The binder covers a patch of β-strands and adjoining loops, with aromatic, aliphatic and charged side chains, on the S1 motif domain of the ribonuclease E/G-like protein from Porphyra purpurea. Every structure and outcome here comes from computation rather than measurement.

Target sequence: SDIYLGTVDKIFSGINAAFVDLGKNEYSGFIHISDTGPLKKKYYINNITNILTIRQKILVQIIKEPTLNKGPRLTANITLSGR

Starting design, a helical minibinder of 67 residues: DERILRIIAANIIDMLYRLGYKLSHKDLRAKVRKIFRDTGMSKKEVNRVLEIAEQKGWFAEYLRRNQ

Folding the sequences together gives this model.
């Protein structure tokens, strides 16, 4: 449940996902449009390029820890401990 | 850096699986190529990524998971 202020590094419009740099300690993760709920301006937005821009700062939380070949999966739907 | 490209490629292929795409090997390679080219990566960089994904068996893993 770690929370980070990440920087959008790359946007993959073909899968509606973005690669987000979480800081100097080599953490970079992926966020899919389905996890960008609070960042959407309107509920009809179905293209991540209309939600995120490169270099945008976003508050994200790790929802799946990294493996050897993958960075963590991220969400902008922040959940504080205890609900 | 080549390590970063490896991480990105692995995550894209995994994301395609999780999103429910049912792709042949040929169509999977084409989809991954288009995804990277749409980000502005050069042809040389994309070819390198596809080579790495093939060498690492990530396309084969995707196909196996979709059986």
């Amino acid at each position: 449940s770690d929370i980070y202020l990440g920087t959008v590094d790359k946007i993959f419009s073909g899968i509606n996902a973005a690669f987000v740099d979480l800081g100097k300690n080599e953490y970079s993760g992926f966020i899919h449009i389905s996890d960008t709920g609070p960042l959407k301006k309107k509920y009809y937005i179905n293209n991540i390029t209309n939600i995120l821009t490169i270099r945008q700062k976003i508050l994200v939380q790790i929802i799946k820890e990294p493996t050897l070949n993958k960075g963590p999966r991220l969400t902008a739907n922040i959940t504080l401990s205890g609900r | 850096d080549e390590r970063i490209l490896r991480i990105i490629a692995a995550n894209i292929i995994d994301m395609l699986y999780r999103l429910g795409y049912k792709l042949s090997h040929k169509d999977l390679r084409a989809k991954v190529r288009k995804i990277f080219r749409d980000t502005g990566m050069s042809k040389k960089e994309v070819n390198r990524v596809l080579e790495i994904a093939e060498q690492k068996g990530w396309f084969a893993e995707y196909l196996r998971r979709n059986q």

Each step is compared with the parent, meaning the best design up to that point.

The first step combines L19E in the binder's helix 1 with I35F and D38H in helix 2. The starting design cannot be placed reliably on the target, so the old residues have no assignable contacts. Built from this parent, the variant is predicted to be the weaker binder and is dropped. Its placement is also uncertain, so contacts cannot explain the result.

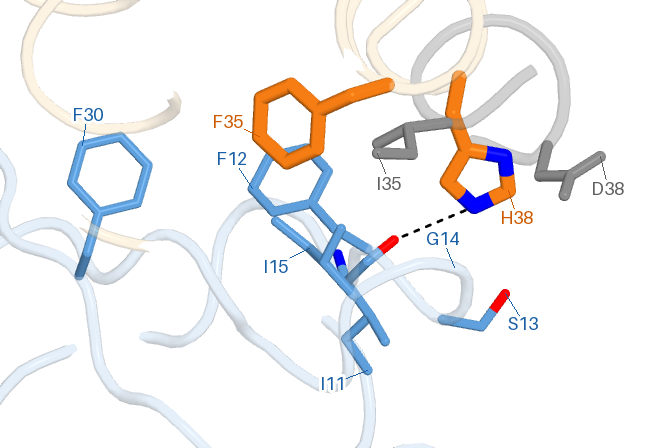
I35F and D38H near target Phe12, Gly14 and Ile15, with old side chains in gray, new ones in orange and target residues in blue. Only one of the repeated predictions is pictured each time, with dashes for its possible hydrogen bonds; the description keeps to bonds found in a majority of the models.

W58F shrinks an aromatic residue in helix 4, again with no defined partner in the parent. The change is expected to strengthen the complex, and it is carried forward. The binder now has a definite position, with its Phe58 against target Asn69. The smaller ring may fit beside this target loop more easily than tryptophan does.

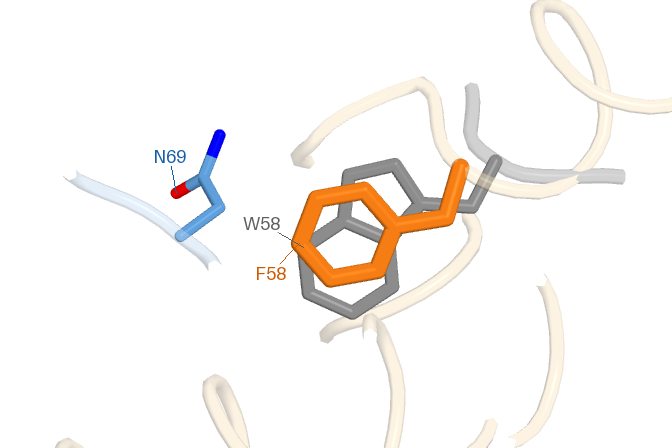
W58F beside target Asn69.

I7M replaces a helix 1 isoleucine that rests on target Phe19 and Lys70. On assessment, the binder is predicted to perform like the parent, which stays. The methionine keeps target Lys70 and exchanges Phe19 for Tyr27, apparently trading one aromatic neighbor for another of similar value.

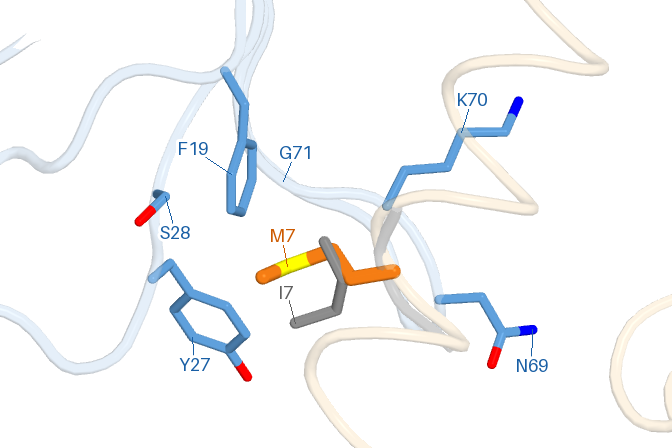
I7M with target Phe19, Tyr27 and Lys70.

T39A trims a helix 2 threonine that lies against target Phe12. The resulting variant is modelled as neither stronger nor weaker than the parent and is not kept. Alanine still reaches that ring, suggesting that the hydroxyl is dispensable. A salt bridge from binder Arg3 to target Glu26 disappears without evident cost.

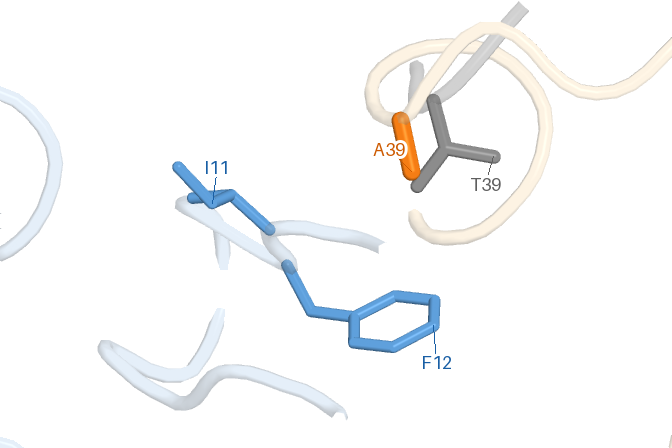
T39A beside target Ile11 and Phe12.

R6I, I8S and K31E come together. In the parent, binder Arg6 hydrogen-bonds to target Asn69 and the Leu68 backbone, binder Ile8 sits among target Lys10, Phe12, Phe19 and Phe30, and binder Lys31 grazes target Gly14. The set is expected to weaken the complex greatly and is dropped. The binder no longer has a dependable placement. Losing the hydrogen bonds or putting serine on the aromatic patch could be responsible, but the step does not separate the changes.

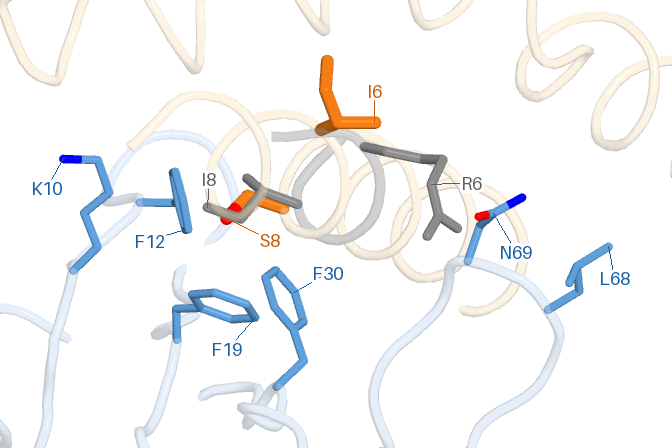
I8S and R6I with target Phe12, Phe19, Phe30, Leu68 and Asn69.

I8F, L19F and F36S alter binder Ile8 on that same aromatic patch, binder Leu19 on target Ile15 and His32, and binder Phe36 on target Phe12. The design is predicted to underperform the parent and is set aside. It cannot be positioned with confidence either. Larger rings may crowd the face of helix 1, though the removal of a ring from helix 2 could also contribute.

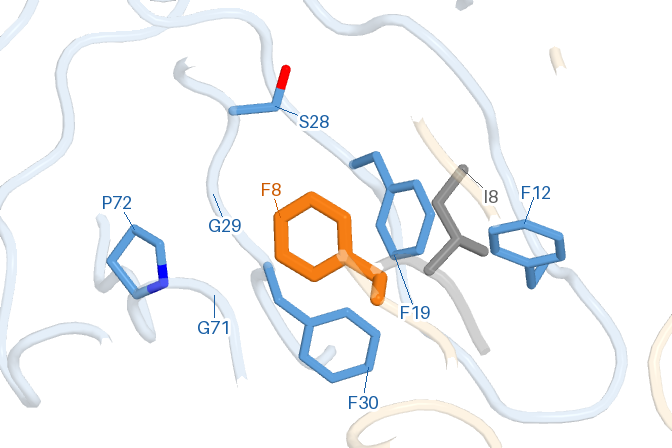
I8F among target Phe12, Phe19 and Phe30.

R18E reverses the charge of a helix 1 arginine that lies close to the similarly positive target Arg73. This variant is predicted to be by far the stronger binder, and it becomes the parent. Binder Glu18 forms salt bridges with target Lys64 and Arg73, so the likely reason is that repulsion has turned into attraction. The rest of the helix adjusts too: binder Asp14 pairs with target Arg73, binder Asn11 hydrogen-bonds to the target Gly71 backbone, and binder Met15 reaches target Ala17, while binder Ile12 leaves target Ile15.

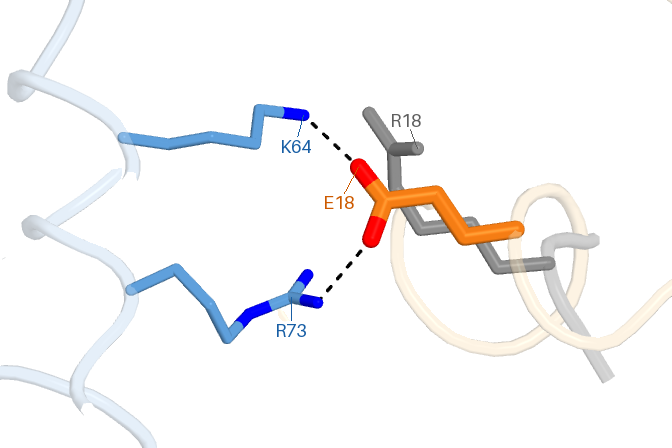
R18E with target Lys64 and Arg73.

M15E puts an acid in place of a helix 1 methionine that spans target Ile15, Ala17, Phe30, His32 and Arg73. A much weaker complex is expected, and the methionine stays. The glutamate keeps target Ile15 and Phe30 and forms a salt bridge with Arg73, but binder Asp14 loses its bridge to that arginine and binder Glu18 loses its own bridges. The added charge probably suits this largely nonpolar spot poorly and competes with the existing acids.

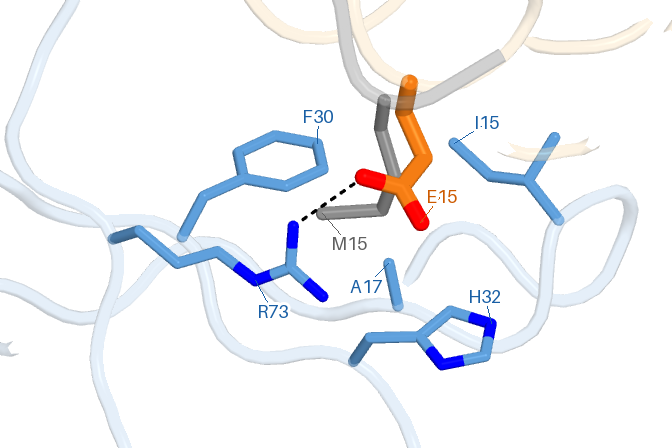
M15E with target Ile15, Ala17, Phe30, His32 and Arg73.

R3Y, L16I and L19K all fall in helix 1. Binder Arg3 only brushes target Glu26, while both leucines lean on target Ile15 and binder Leu19 also meets target His32. The assessed design is predicted to fall far short of the parent and is dropped. The tyrosine finds no lasting partner, the isoleucine just skims target Ile15, and the lysine keeps only marginal contact with target His32. Binder Asn11 also loses its backbone hydrogen bond. Poorer nonpolar cover of target Ile15 is a plausible cause, though no single change is isolated.

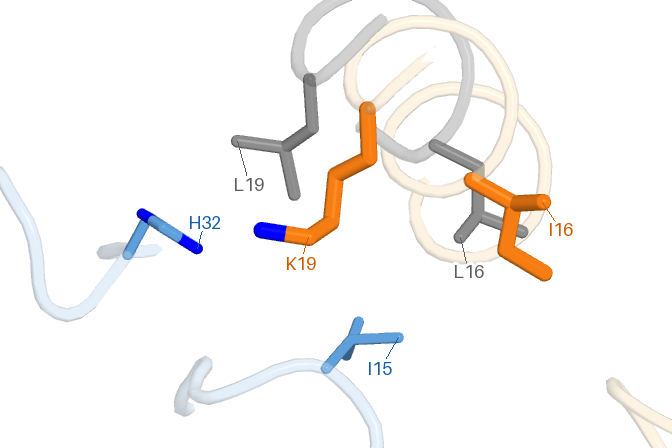
L19K and L16I near target Ile15 and His32.

E18K makes a base of the binder glutamate that bridges target Lys64 and Arg73. The variant is computed to bind far more weakly, so the parent stands. Lysine sets a positive charge beside both target residues, and the links from binder Asp14 to target Arg73 and from binder Asn11 to target Gly71 are lost. As with the original arginine, repulsion is the likely problem.

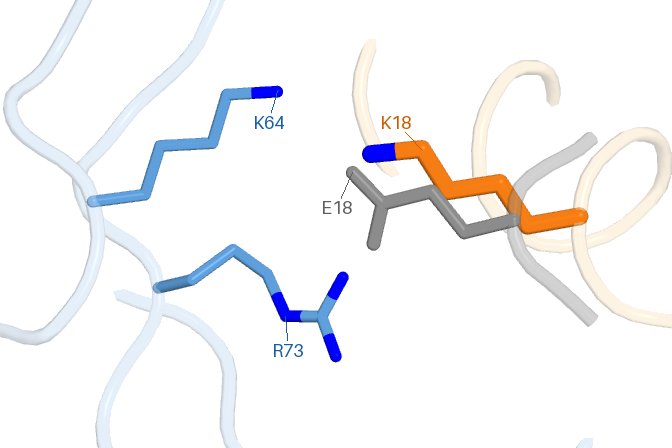
E18K with target Lys64 and Arg73.

I12V shortens a helix 1 residue seated on target Phe12 and Phe30. The change is expected to weaken the complex and is not kept. Valine retains both rings and also touches target Ile15, while binder Ile35 loses target Gly14 and binder Arg6 gains a hydrogen bond to the target Leu68 backbone. These contacts do not clearly explain the decline; valine may simply fill the space less well.

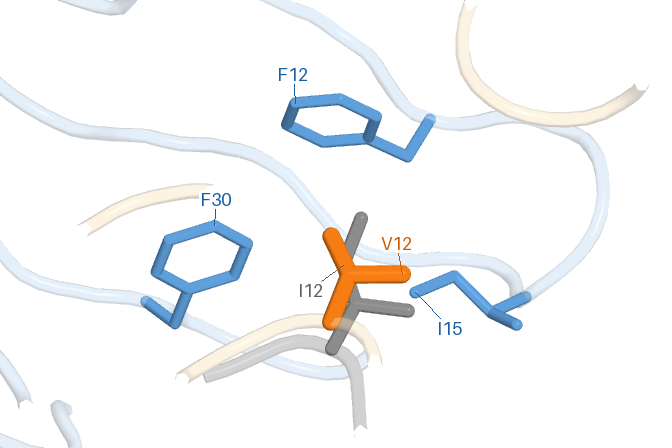
I12V with target Phe12, Ile15 and Phe30.

M15V swaps the binder methionine lying across target Ile15, Ala17, Phe30, His32 and Arg73 for a short, branched residue. In the prediction, the binder underperforms the parent, which is retained. Valine reaches only target Ile15, and binder Leu19 loses contact with that residue. Together with M15E, this suggests that the position needs both length and nonpolar character.

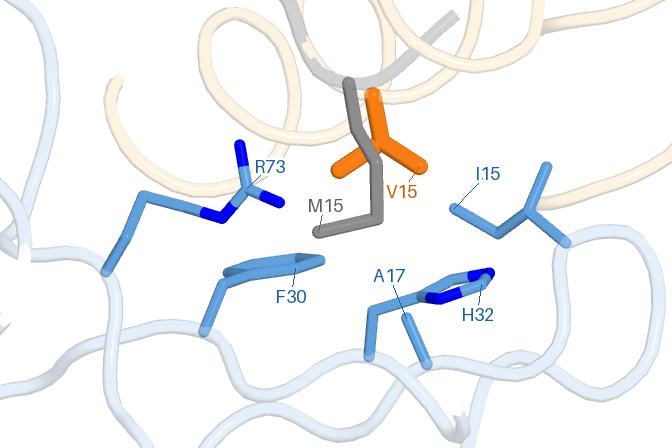
M15V with target Ile15, Ala17, Phe30, His32 and Arg73.

I4H changes an isoleucine early in helix 1 that has only glancing contact with target Phe19. The variant is predicted to bind neither more nor less strongly, and the parent stays. Histidine rests more fully on the ring, but its greater polarity may offset the closer fit.

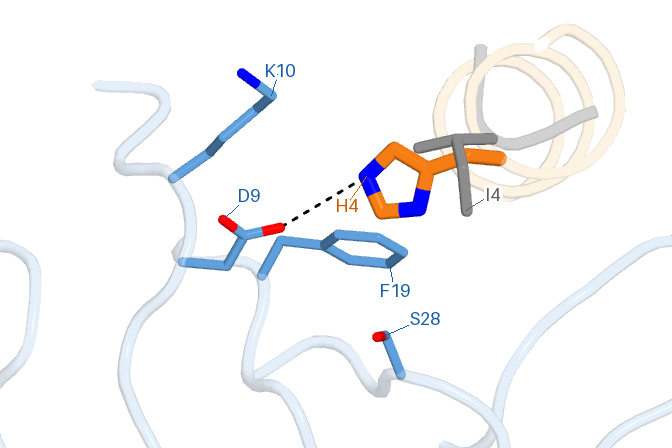
I4H near target Lys10, Phe19 and Ser28.

E18H replaces the binder's acidic partner for target Lys64 and Arg73 with a mostly neutral ring. This is expected to weaken the complex greatly, and glutamate is retained. Histidine hydrogen-bonds to target Lys64 but makes no salt bridge. Merely avoiding a positive charge therefore seems insufficient, and the negative charge itself appears to matter.

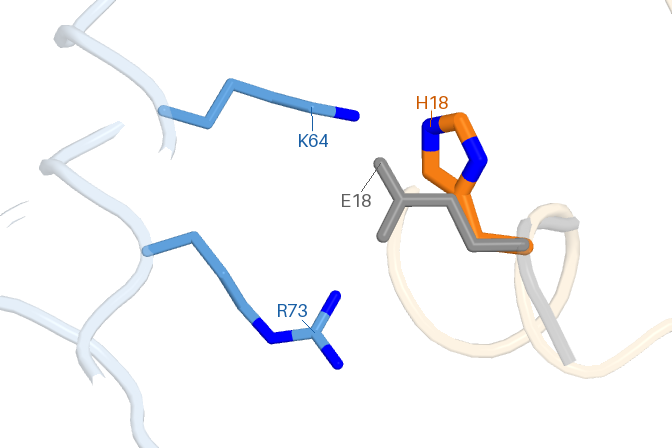
E18H with target Lys64 and Arg73.

R3E reverses the charge of the binder arginine that lightly touches target Glu26. Assessed against the parent, the design is predicted to perform about equally and is not adopted. The glutamate has no persistent target contact, consistent with a peripheral side chain that contributes little.

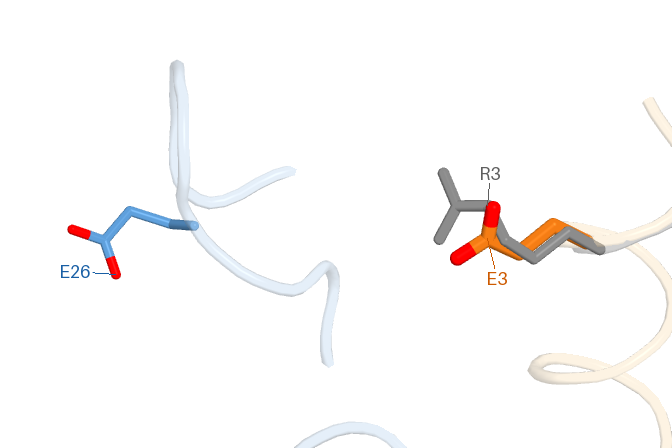
R3E near target Glu26.

N11Y, L16I and E61D form the next step. Binder Asn11 lies against target Phe30 and Lys70 and hydrogen-bonds to the Gly71 backbone, binder Leu16 covers target Ile15, and binder Glu61 in helix 4 grazes target Lys70. The variant is modelled as much the weaker binder and is dropped. Tyrosine keeps the asparagine's partners and adds a hydrogen bond to the target Pro72 backbone, whereas the isoleucine hardly reaches target Ile15 and the aspartate has no stable contact. L16I has now appeared in two unfavorable sets, which makes it suspect, but the tyrosine's bulk could also be costly.

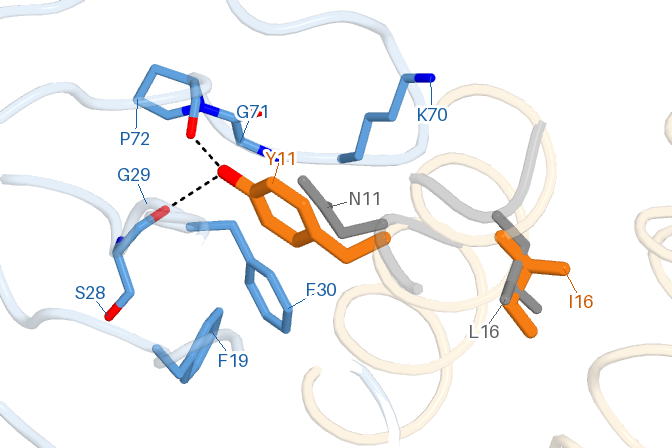
N11Y and L16I, with target Phe30, Lys70, Gly71 and Pro72 drawn.

D1S, I7M and F36T are applied together. Binder Asp1 has no regular partner, binder Ile7 just brushes target Phe19, Asn69 and Gly71, and binder Phe36 rests on target Phe12. The set is expected to strengthen the complex, and all three changes are carried forward. The serine hydrogen-bonds to target Glu26, the methionine settles on target Phe19 and Lys70, and the threonine makes no lasting contact. Nearby, binder Arg3 gains a hydrogen bond to the target Asn25 backbone and binder Ile4 meets target Glu26. A better seated N-terminus may explain the gain, but the credit belongs to the set, since I7M alone makes no clear difference in an earlier parent and the other changes are untested singly.

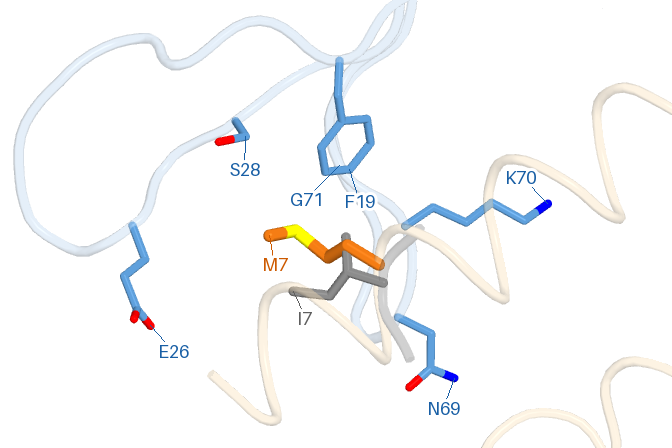
I7M with target Phe19, Glu26, Asn69 and Lys70.

The best design of the series carries D1S, I7M, R18E, F36T and W58F. It ranks far above the starting design, and its interface is predicted with confidence.

Final sequence: SERILRMIAANIIDMLYELGYKLSHKDLRAKVRKITRDTGMSKKEVNRVLEIAEQKGFFAEYLRRNQ

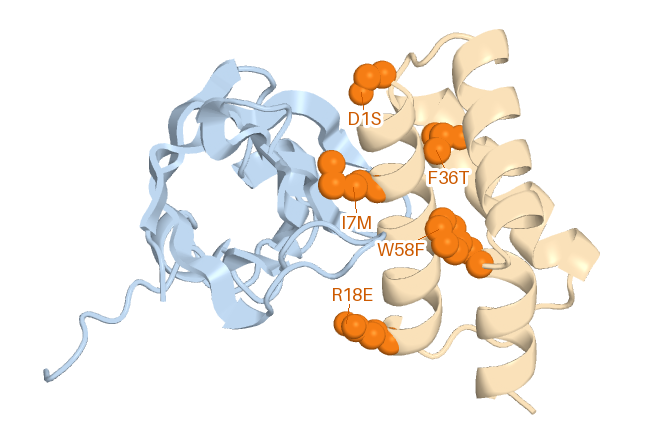
The whole final complex, with the target in pale blue, the binder in pale orange and side chains that differ from the start as orange spheres.

The predictions favor a binder whose helix 1 carries most of the interface, with acids alongside a nonpolar face. The clearest preference is for glutamate at binder position 18, opposite target Lys64 and Arg73, supported in the model by binder Asp14. On the nonpolar face, they favor a long methionine at position 15 and isoleucine at position 12, over the region around target Phe12, Ile15, Phe30 and His32. Binder Ile8, Leu16 and Leu19 extend that face, and binder Arg6 and Asn11 hydrogen-bond to the target loop bearing Asn69 and Gly71, although the case for keeping these five rests on combined changes. Beside the same loop, phenylalanine is preferred to tryptophan at binder position 58. Binder Ser1, Met7 and Thr36 are favored as a group, while positions 3, 4 and 39 tolerate the single changes tried.

The predictions argue against a positive residue or histidine at binder position 18, an extra acid at position 15, and shortening position 12 or 15 to valine. An added salt bridge is unlikely to help if it displaces those already formed with target Lys64 and Arg73.